Engineer: The target is a gamma-glutamylcyclotransferase AIG2-like domain-containing protein from Deferribacterales: MIIFVYGTLMKGFSGHNEYLTGKEPEAKGYIKGELFHLPEGYPIAIENSVSEVYGEIYCVTEESLFRIREYEDIDEADPLYIEKAVKVYTDREVVQAAVFLASKRYEKQIREKGVPVLSGRWRDFIL

The starting nanobody is: QVQLVETGGGLVQPGGSLRLSCAASGFSSNTLFIGWARQVPGKGLEWVSYILRSGTAQYQDSVKGRFTISRDNAKSTVYLQMNSLKPEDTAVYYCATLERGYSSGRYEFSWGQGTQVTVSS

Predicted complex (target, then binder):
Amino acid sequence: MIIFVYGTLMKGFSGHNEYLTGKEPEAKGYIKGELFHLPEGYPIAIENSVSEVYGEIYCVTEESLFRIREYEDIDEADPLYIEKAVKVYTDREVVQAAVFLASKRYEKQIREKGVPVLSGRWRDFIL
Amino acid sequence: QVQLVETGGGLVQPGGSLRLSCAASGFSSNTLFIGWARQVPGKGLEWVSYILRSGTAQYQDSVKGRFTISRDNAKSTVYLQMNSLKPEDTAVYYCATLERGYSSGRYEFSWGQGTQVTVSS
Repeated sequence: MIIFVYGTLMKGFSGHNEYLTGKEPEAKGYIKGELFHLPEGYPIAIENSVSEVYGEIYCVTEESLFRIREYEDIDEADPLYIEKAVKVYTDREVVQAAVFLASKRYEKQIREKGVPVLSGRWRDFIL
Repeated sequence: QVQLVETGGGLVQPGGSLRLSCAASGFSSNTLFIGWARQVPGKGLEWVSYILRSGTAQYQDSVKGRFTISRDNAKSTVYLQMNSLKPEDTAVYYCATLERGYSSGRYEFSWGQGTQVTVSS
């Protein structure tokens, strides 16, 4: 199973240490969207054609993906994140991957309370 | 906390230049960035540029190549040099910081009061 991550699941962050322990990214790439940093200390992407959100591609087991879905709280009645299959653009190819993106019902609040990460690179923004 | 005072706004013709200043007290290791947002008439607030703790500057696409953000640590001041100004740059410009709360870990803004920039012939 192929996932794209752009926040705390990236190598060197707490989510990676917990859910992707010891794994290296299969590739780096970007999705089309706008990236925001939330007051809670983690990022969220709104999918659109406006900009790019940079991150990492991982090959994961079904068990690892199940744990990651629980981490992202996607099964809540009113989830902040939704899971979607999207195109990820790498230096060599376009890859289909699962990505955790902003639910449309929260987009206004994200724009009001979040800080746009203008480069689309959360690692550079937070470090 | 950080206190912010903007100066340097005004009226300028298209193609002209302005330099905004933001005098800031109390930069710390908890200050993630300092920068500029603008309130464009008839639109919402949009971020223009900020300078990160590392000293790295970032810009929204519409101002790249025209605007330059810089920091003078000796004066505790951040500048926005705005060149090749367009009518679309007309806005109230706000200086802002993002702070990580030392005990809470939550990120919070501090805002200045704003300075008007008007680009009109």

Analyst: Every structure and outcome here is a computed prediction, not a measurement.

Engineer: Numbering sequentially along each chain, binder Q58 in CDR2 only grazes target L118 and S119. What would you expect from Q58L?

Analyst: Expect stronger binding, probably. Leucine settles against both residues, and a nonpolar side chain likely suits L118 better than an amide does. This becomes the running best.

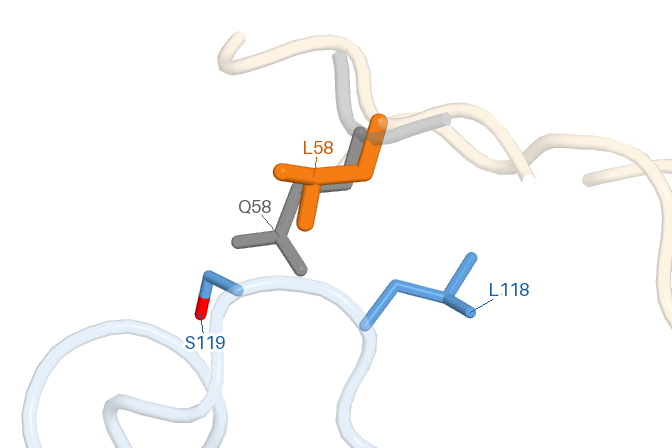
Q58L beside target L118 and S119, with the old side chain gray, the new one orange and target residues blue. Each close-up shows one of several predicted models, with close polar atoms joined by dashes; the text follows the consensus of the predictions, so the two can differ.

Engineer: Binder Y50 hydrogen-bonds to the target backbone at P116 and L118 and lies against L118 and F125. Its CDR2 neighbor L52 also meets F125. In the model, does Y50W with L52W tighten or loosen the complex?

Analyst: It loosens the modelled complex greatly, so both swaps are dropped. No reliable binding arrangement emerges. Two bulky indoles may crowd the site, and tryptophan lacks tyrosine's hydroxyl.

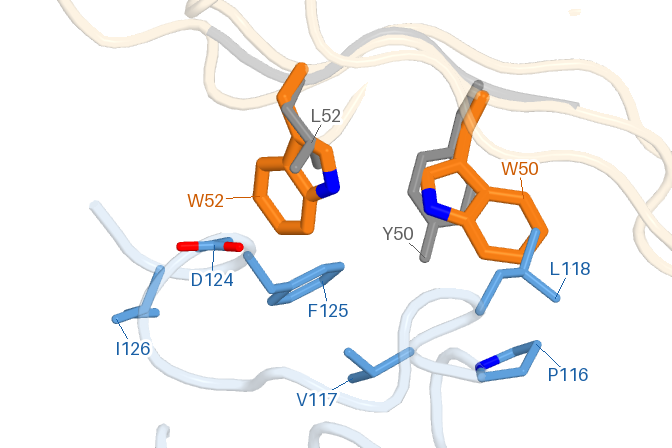
Y50W and L52W overlaid on the earlier pose, near target P116, L118 and F125.

Engineer: Binder F33 in CDR1 contacts target V115 and F125, while R106 in CDR3 forms a salt bridge with target E40. Give me a call on F33L plus R106L: keep, cut, or indifferent?

Analyst: Keep; predicted binding improves, and both join the running best. L33 retains only F125, and L106 just brushes target P39 and E40. These thinner contacts don't explain the gain, and neither swap can take sole credit.

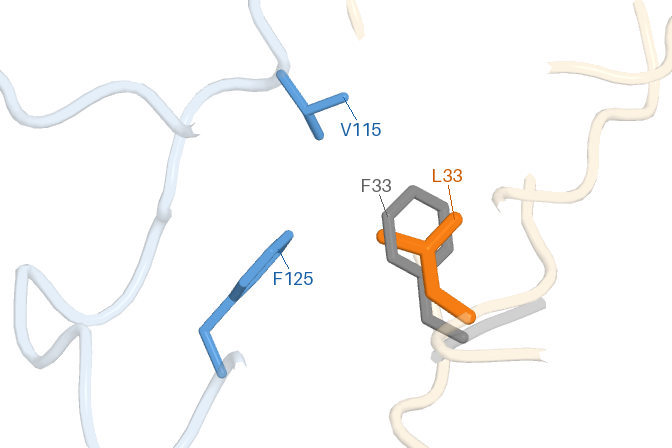
F33L beside target V115 and F125.

Engineer: Binder L58 rests on target L118 and S119, and Y59 skims L118. Is L58M with Y59N a gain or a loss?

Analyst: A predicted loss, so neither stays. Both positions keep their contacts, though binder L98 parts from target F125. That might reflect a small shift caused by either swap.

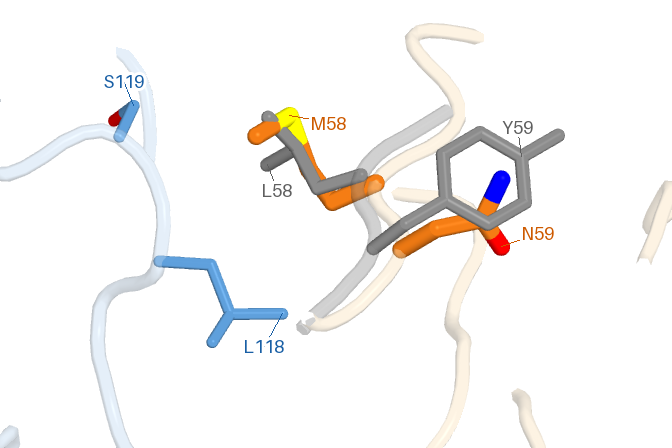
L58M and Y59N beside target L118 and S119.

Engineer: Binder S28 in CDR1 makes no lasting contact with the target. What would you expect S28T to do to binding?

Analyst: Probably nothing. Threonine doesn't engage the target either, so its extra methyl likely has nothing to act on. S28 stays.

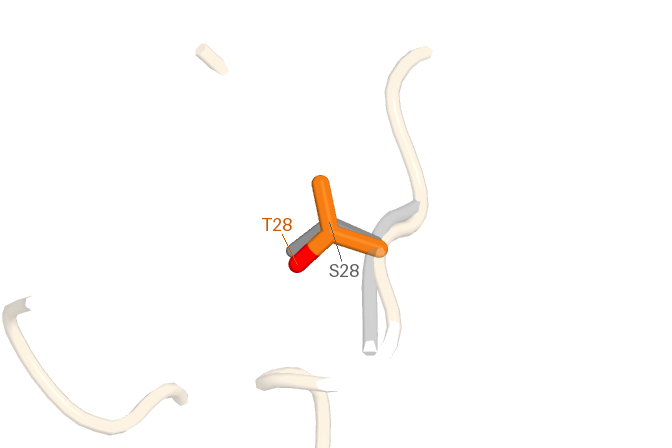
S28T, with no target residue near enough to draw.

Engineer: Binder L106 lightly touches target P39 and E40. Any binding penalty from L106I?

Analyst: None predicted, and no bonus either, so L106 stays. Isoleucine sits more firmly on P39, but binder R53 loses a hydrogen bond to the backbone of target L127. The effects may cancel.

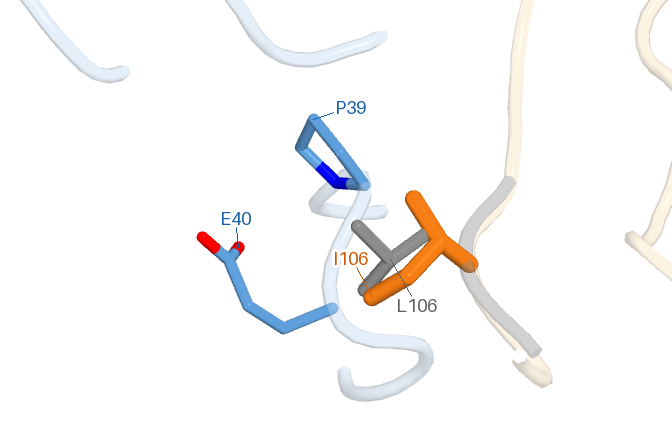
L106I beside target P39 and E40.

Engineer: Binder Y107 in CDR3 nestles against target H37, P39, G41 and I126, with a backbone-to-backbone hydrogen bond to P39. Binder Y50 still holds P116, L118 and F125. What would you expect from Y50V with Y107W?

Analyst: Expect much weaker binding; neither is kept. The binder can't be placed with confidence. Valine is too short and nonpolar to replace Y50's hydrogen bonds, a plausible cause, though this round doesn't separate the swaps.

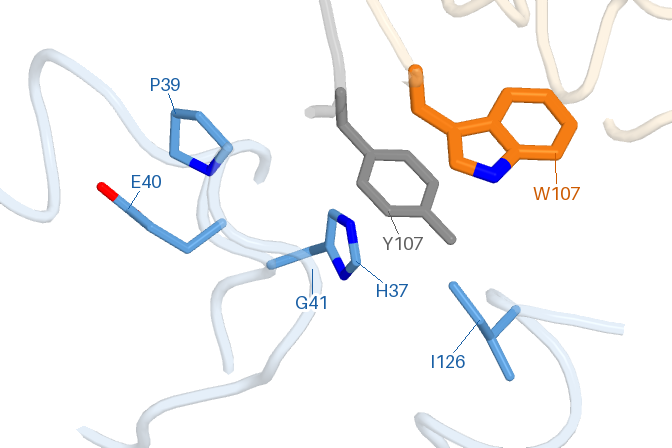
Y107W overlaid on the earlier pose, near target H37, P39, G41 and I126.

Engineer: With binder Y50 bonded to the target backbone and sharing target F125 with L52, does Y50W plus L52I tighten or loosen the complex?

Analyst: It loosens the modelled complex sharply, and the running best stands. Again there is no dependable pose, even without extra bulk at 52. Suspicion falls on losing Y50, although it hasn't been swapped alone.

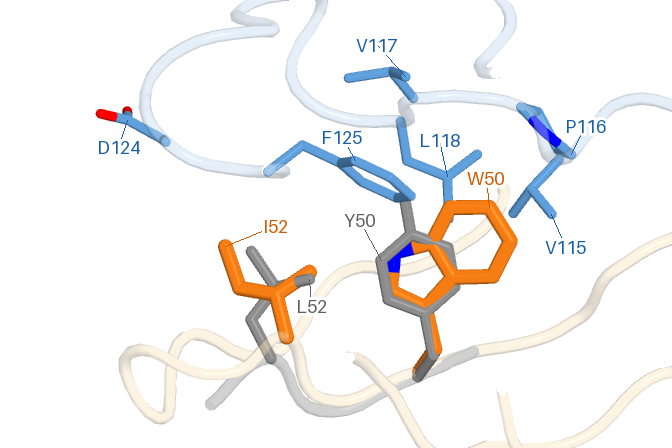
Y50W and L52I overlaid on the earlier pose, near target P116, L118 and F125.

Engineer: Binder L58 lies against target L118 and S119, and L106 grazes P39 and E40. Your call on L58E with L106R: keep, cut, or indifferent?

Analyst: Indifferent; predicted binding is flat, so both leucines stay. Glutamate preserves the packing and hydrogen-bonds to both residues' backbones and the S119 side chain, while arginine restores the E40 salt bridge. Binder W47 gains target V115, and binder L98 loses F125. The cost of pulling water off charged groups may offset the new bonds.

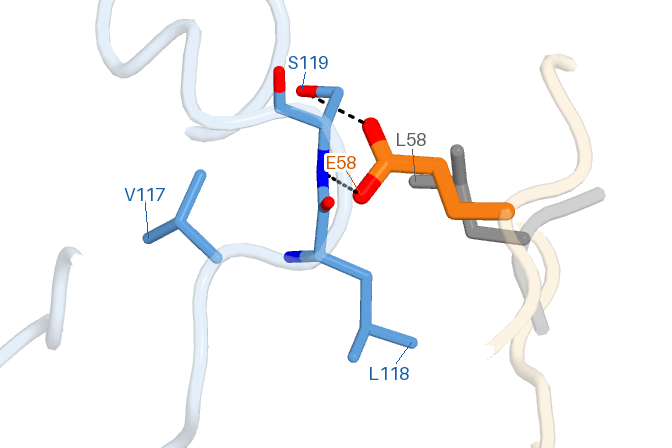
L58E beside target V117, L118 and S119.

Engineer: Binder F109 in CDR3 leans on target V115. Is F109V a gain or a loss, in your view?

Analyst: A predicted gain, and it enters the running best. Valine hardly reaches V115, but the binder's framework residue W47 now meets it. Removing the ring may let the surfaces fit together better.

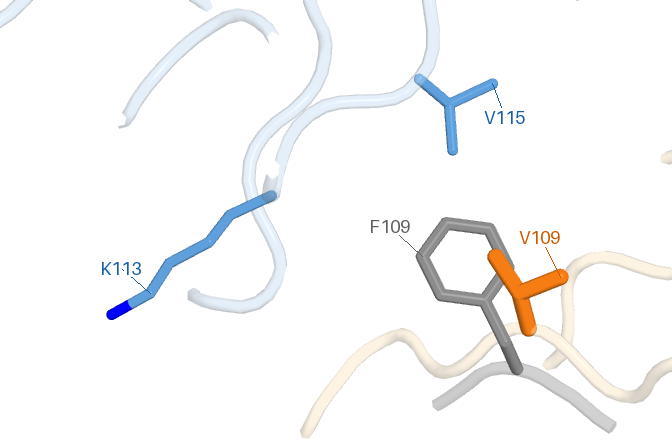
F109V beside target K113 and V115.

Engineer: Binder L98 in CDR3 contacts target V115 and F125. What should L98Y do to binding, if anything?

Analyst: Probably nothing, by the prediction, so L98 stays. Tyrosine keeps both contacts and adds packing and a hydrogen bond with target H37. Binder L106 closes on P39 and E40, but Y107 loses target I126, perhaps making an even trade.

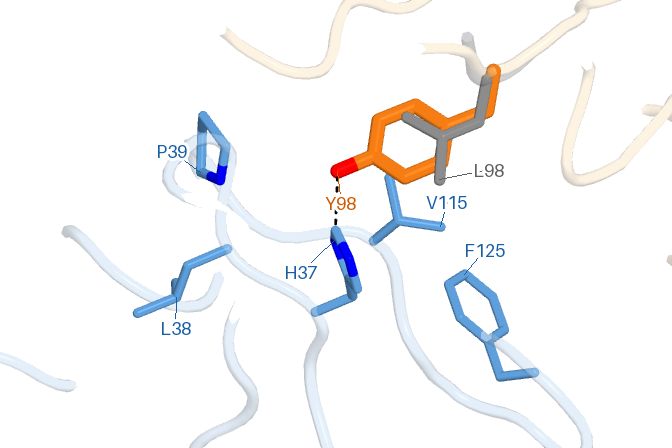
L98Y beside target H37, V115 and F125.

Engineer: Binder L32 in CDR1 touches target F125 and I126. Any penalty from L32Y?

Analyst: No computed penalty, and no bonus. Tyrosine keeps I126 and gives up F125, suggesting that this position has some latitude. L32 remains.

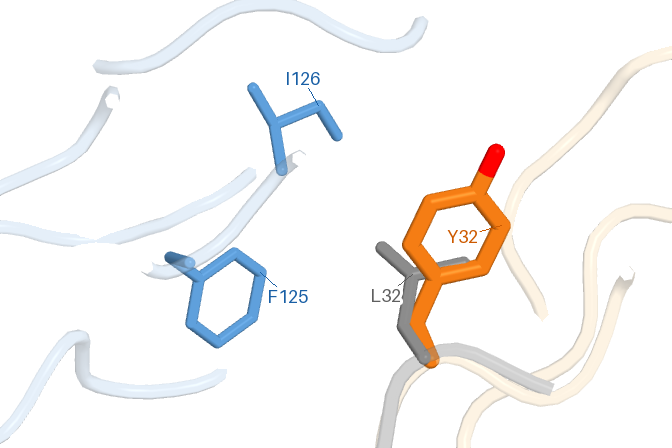
L32Y beside target F125 and I126.

Engineer: Binder L52 and L98 both meet target F125, and L98 also reaches V115. What would you expect from L52Y with L98I?

Analyst: Expect far weaker binding, so both are discarded. No trustworthy pose forms. A larger ring at 52 or branching nearer the backbone at 98 could spoil the fit around F125; the round can't say which.

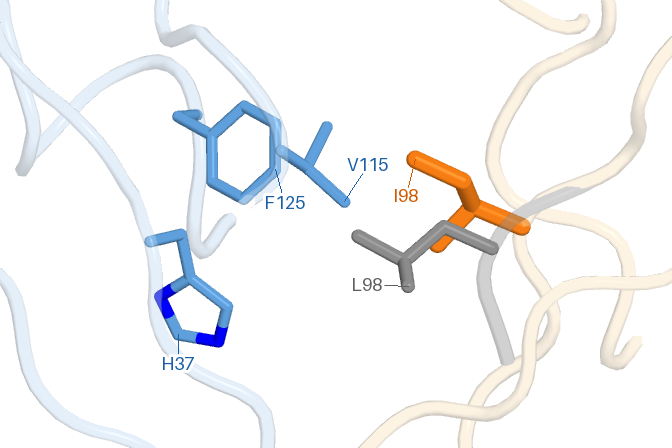
L98I beside target H37, V115 and F125.

Engineer: Binder Y107 spans target H37, P39, G41 and I126. Does Y107W alone tighten or loosen the complex?

Analyst: Neither; modelled binding is about the same, and Y107 stays. Tryptophan keeps those contacts and the backbone bond, while binder L106 settles onto P39. Either ring seems to fit, which points to Y50V in the earlier pairing.

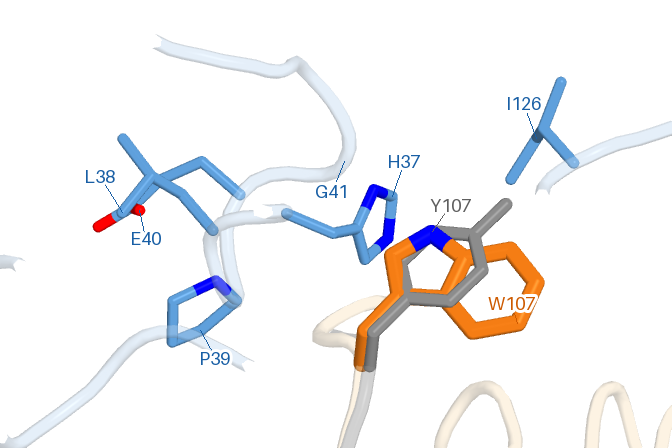
Y107W beside target H37, P39, G41 and I126.

Engineer: Binder L33 touches target F125, and L98 touches both V115 and F125. Keep, cut, or indifferent on L33R with L98Y?

Analyst: Cut; predicted binding worsens severely, with no reliable placement of the binder. L98Y alone is neutral, so arginine is the likely cause, perhaps by pushing a charge into the nonpolar patch around F125.

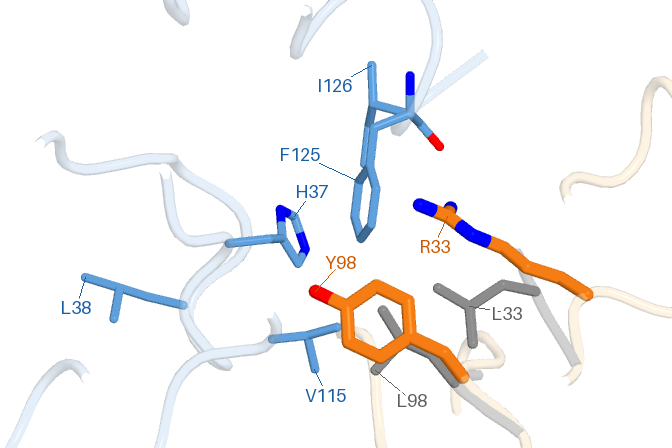
L33R and L98Y overlaid on the earlier pose, near target H37, V115 and F125.

Engineer: Which design comes out best overall?

Analyst: The one carrying F33L, Q58L, R106L and F109V, predicted to bind far better than the start and with a confidently modelled interface: QVQLVETGGGLVQPGGSLRLSCAASGFSSNTLLIGWARQVPGKGLEWVSYILRSGTALYQDSVKGRFTISRDNAKSTVYLQMNSLKPEDTAVYYCATLERGYSSGLYEVSWGQGTQVTVSS

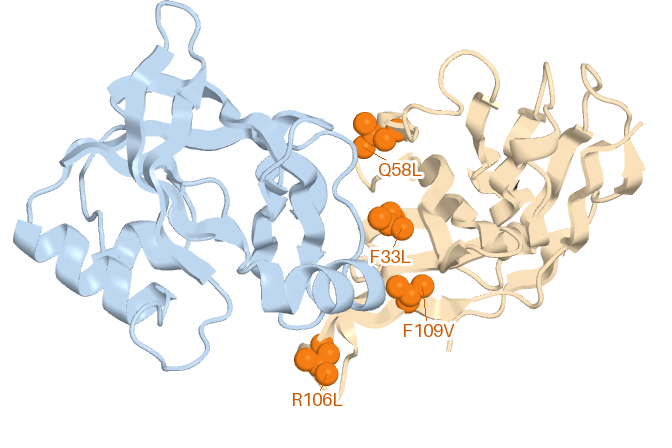
The final complex, with the target pale blue, the binder pale orange and side chains that differ from the start as orange spheres.

Engineer: What does this target want from a binder?

Analyst: The predictions favor a mostly nonpolar surface secured by hydrogen bonds to the target's backbone. Binder leucines 32, 33, 52 and 98 surround target F125, W47 covers V115 and P116, and L58 lies against L118 and S119. The backbone bonds come from binder Y50 to P116 and L118, R53 to I126 and L127, and Y107 to P39.

On the binder, they favor tyrosine at 50, tyrosine or tryptophan at 107, leucine over glutamine at 58, and valine over phenylalanine at 109. Leucine and isoleucine serve equally at 106, and added polar bonds at 58, 98 and 106 bring no net predicted gain in the variants tried. Avoid replacing Y50 or putting arginine at 33, and be wary of large rings at 52, though all three cautions rest on paired swaps.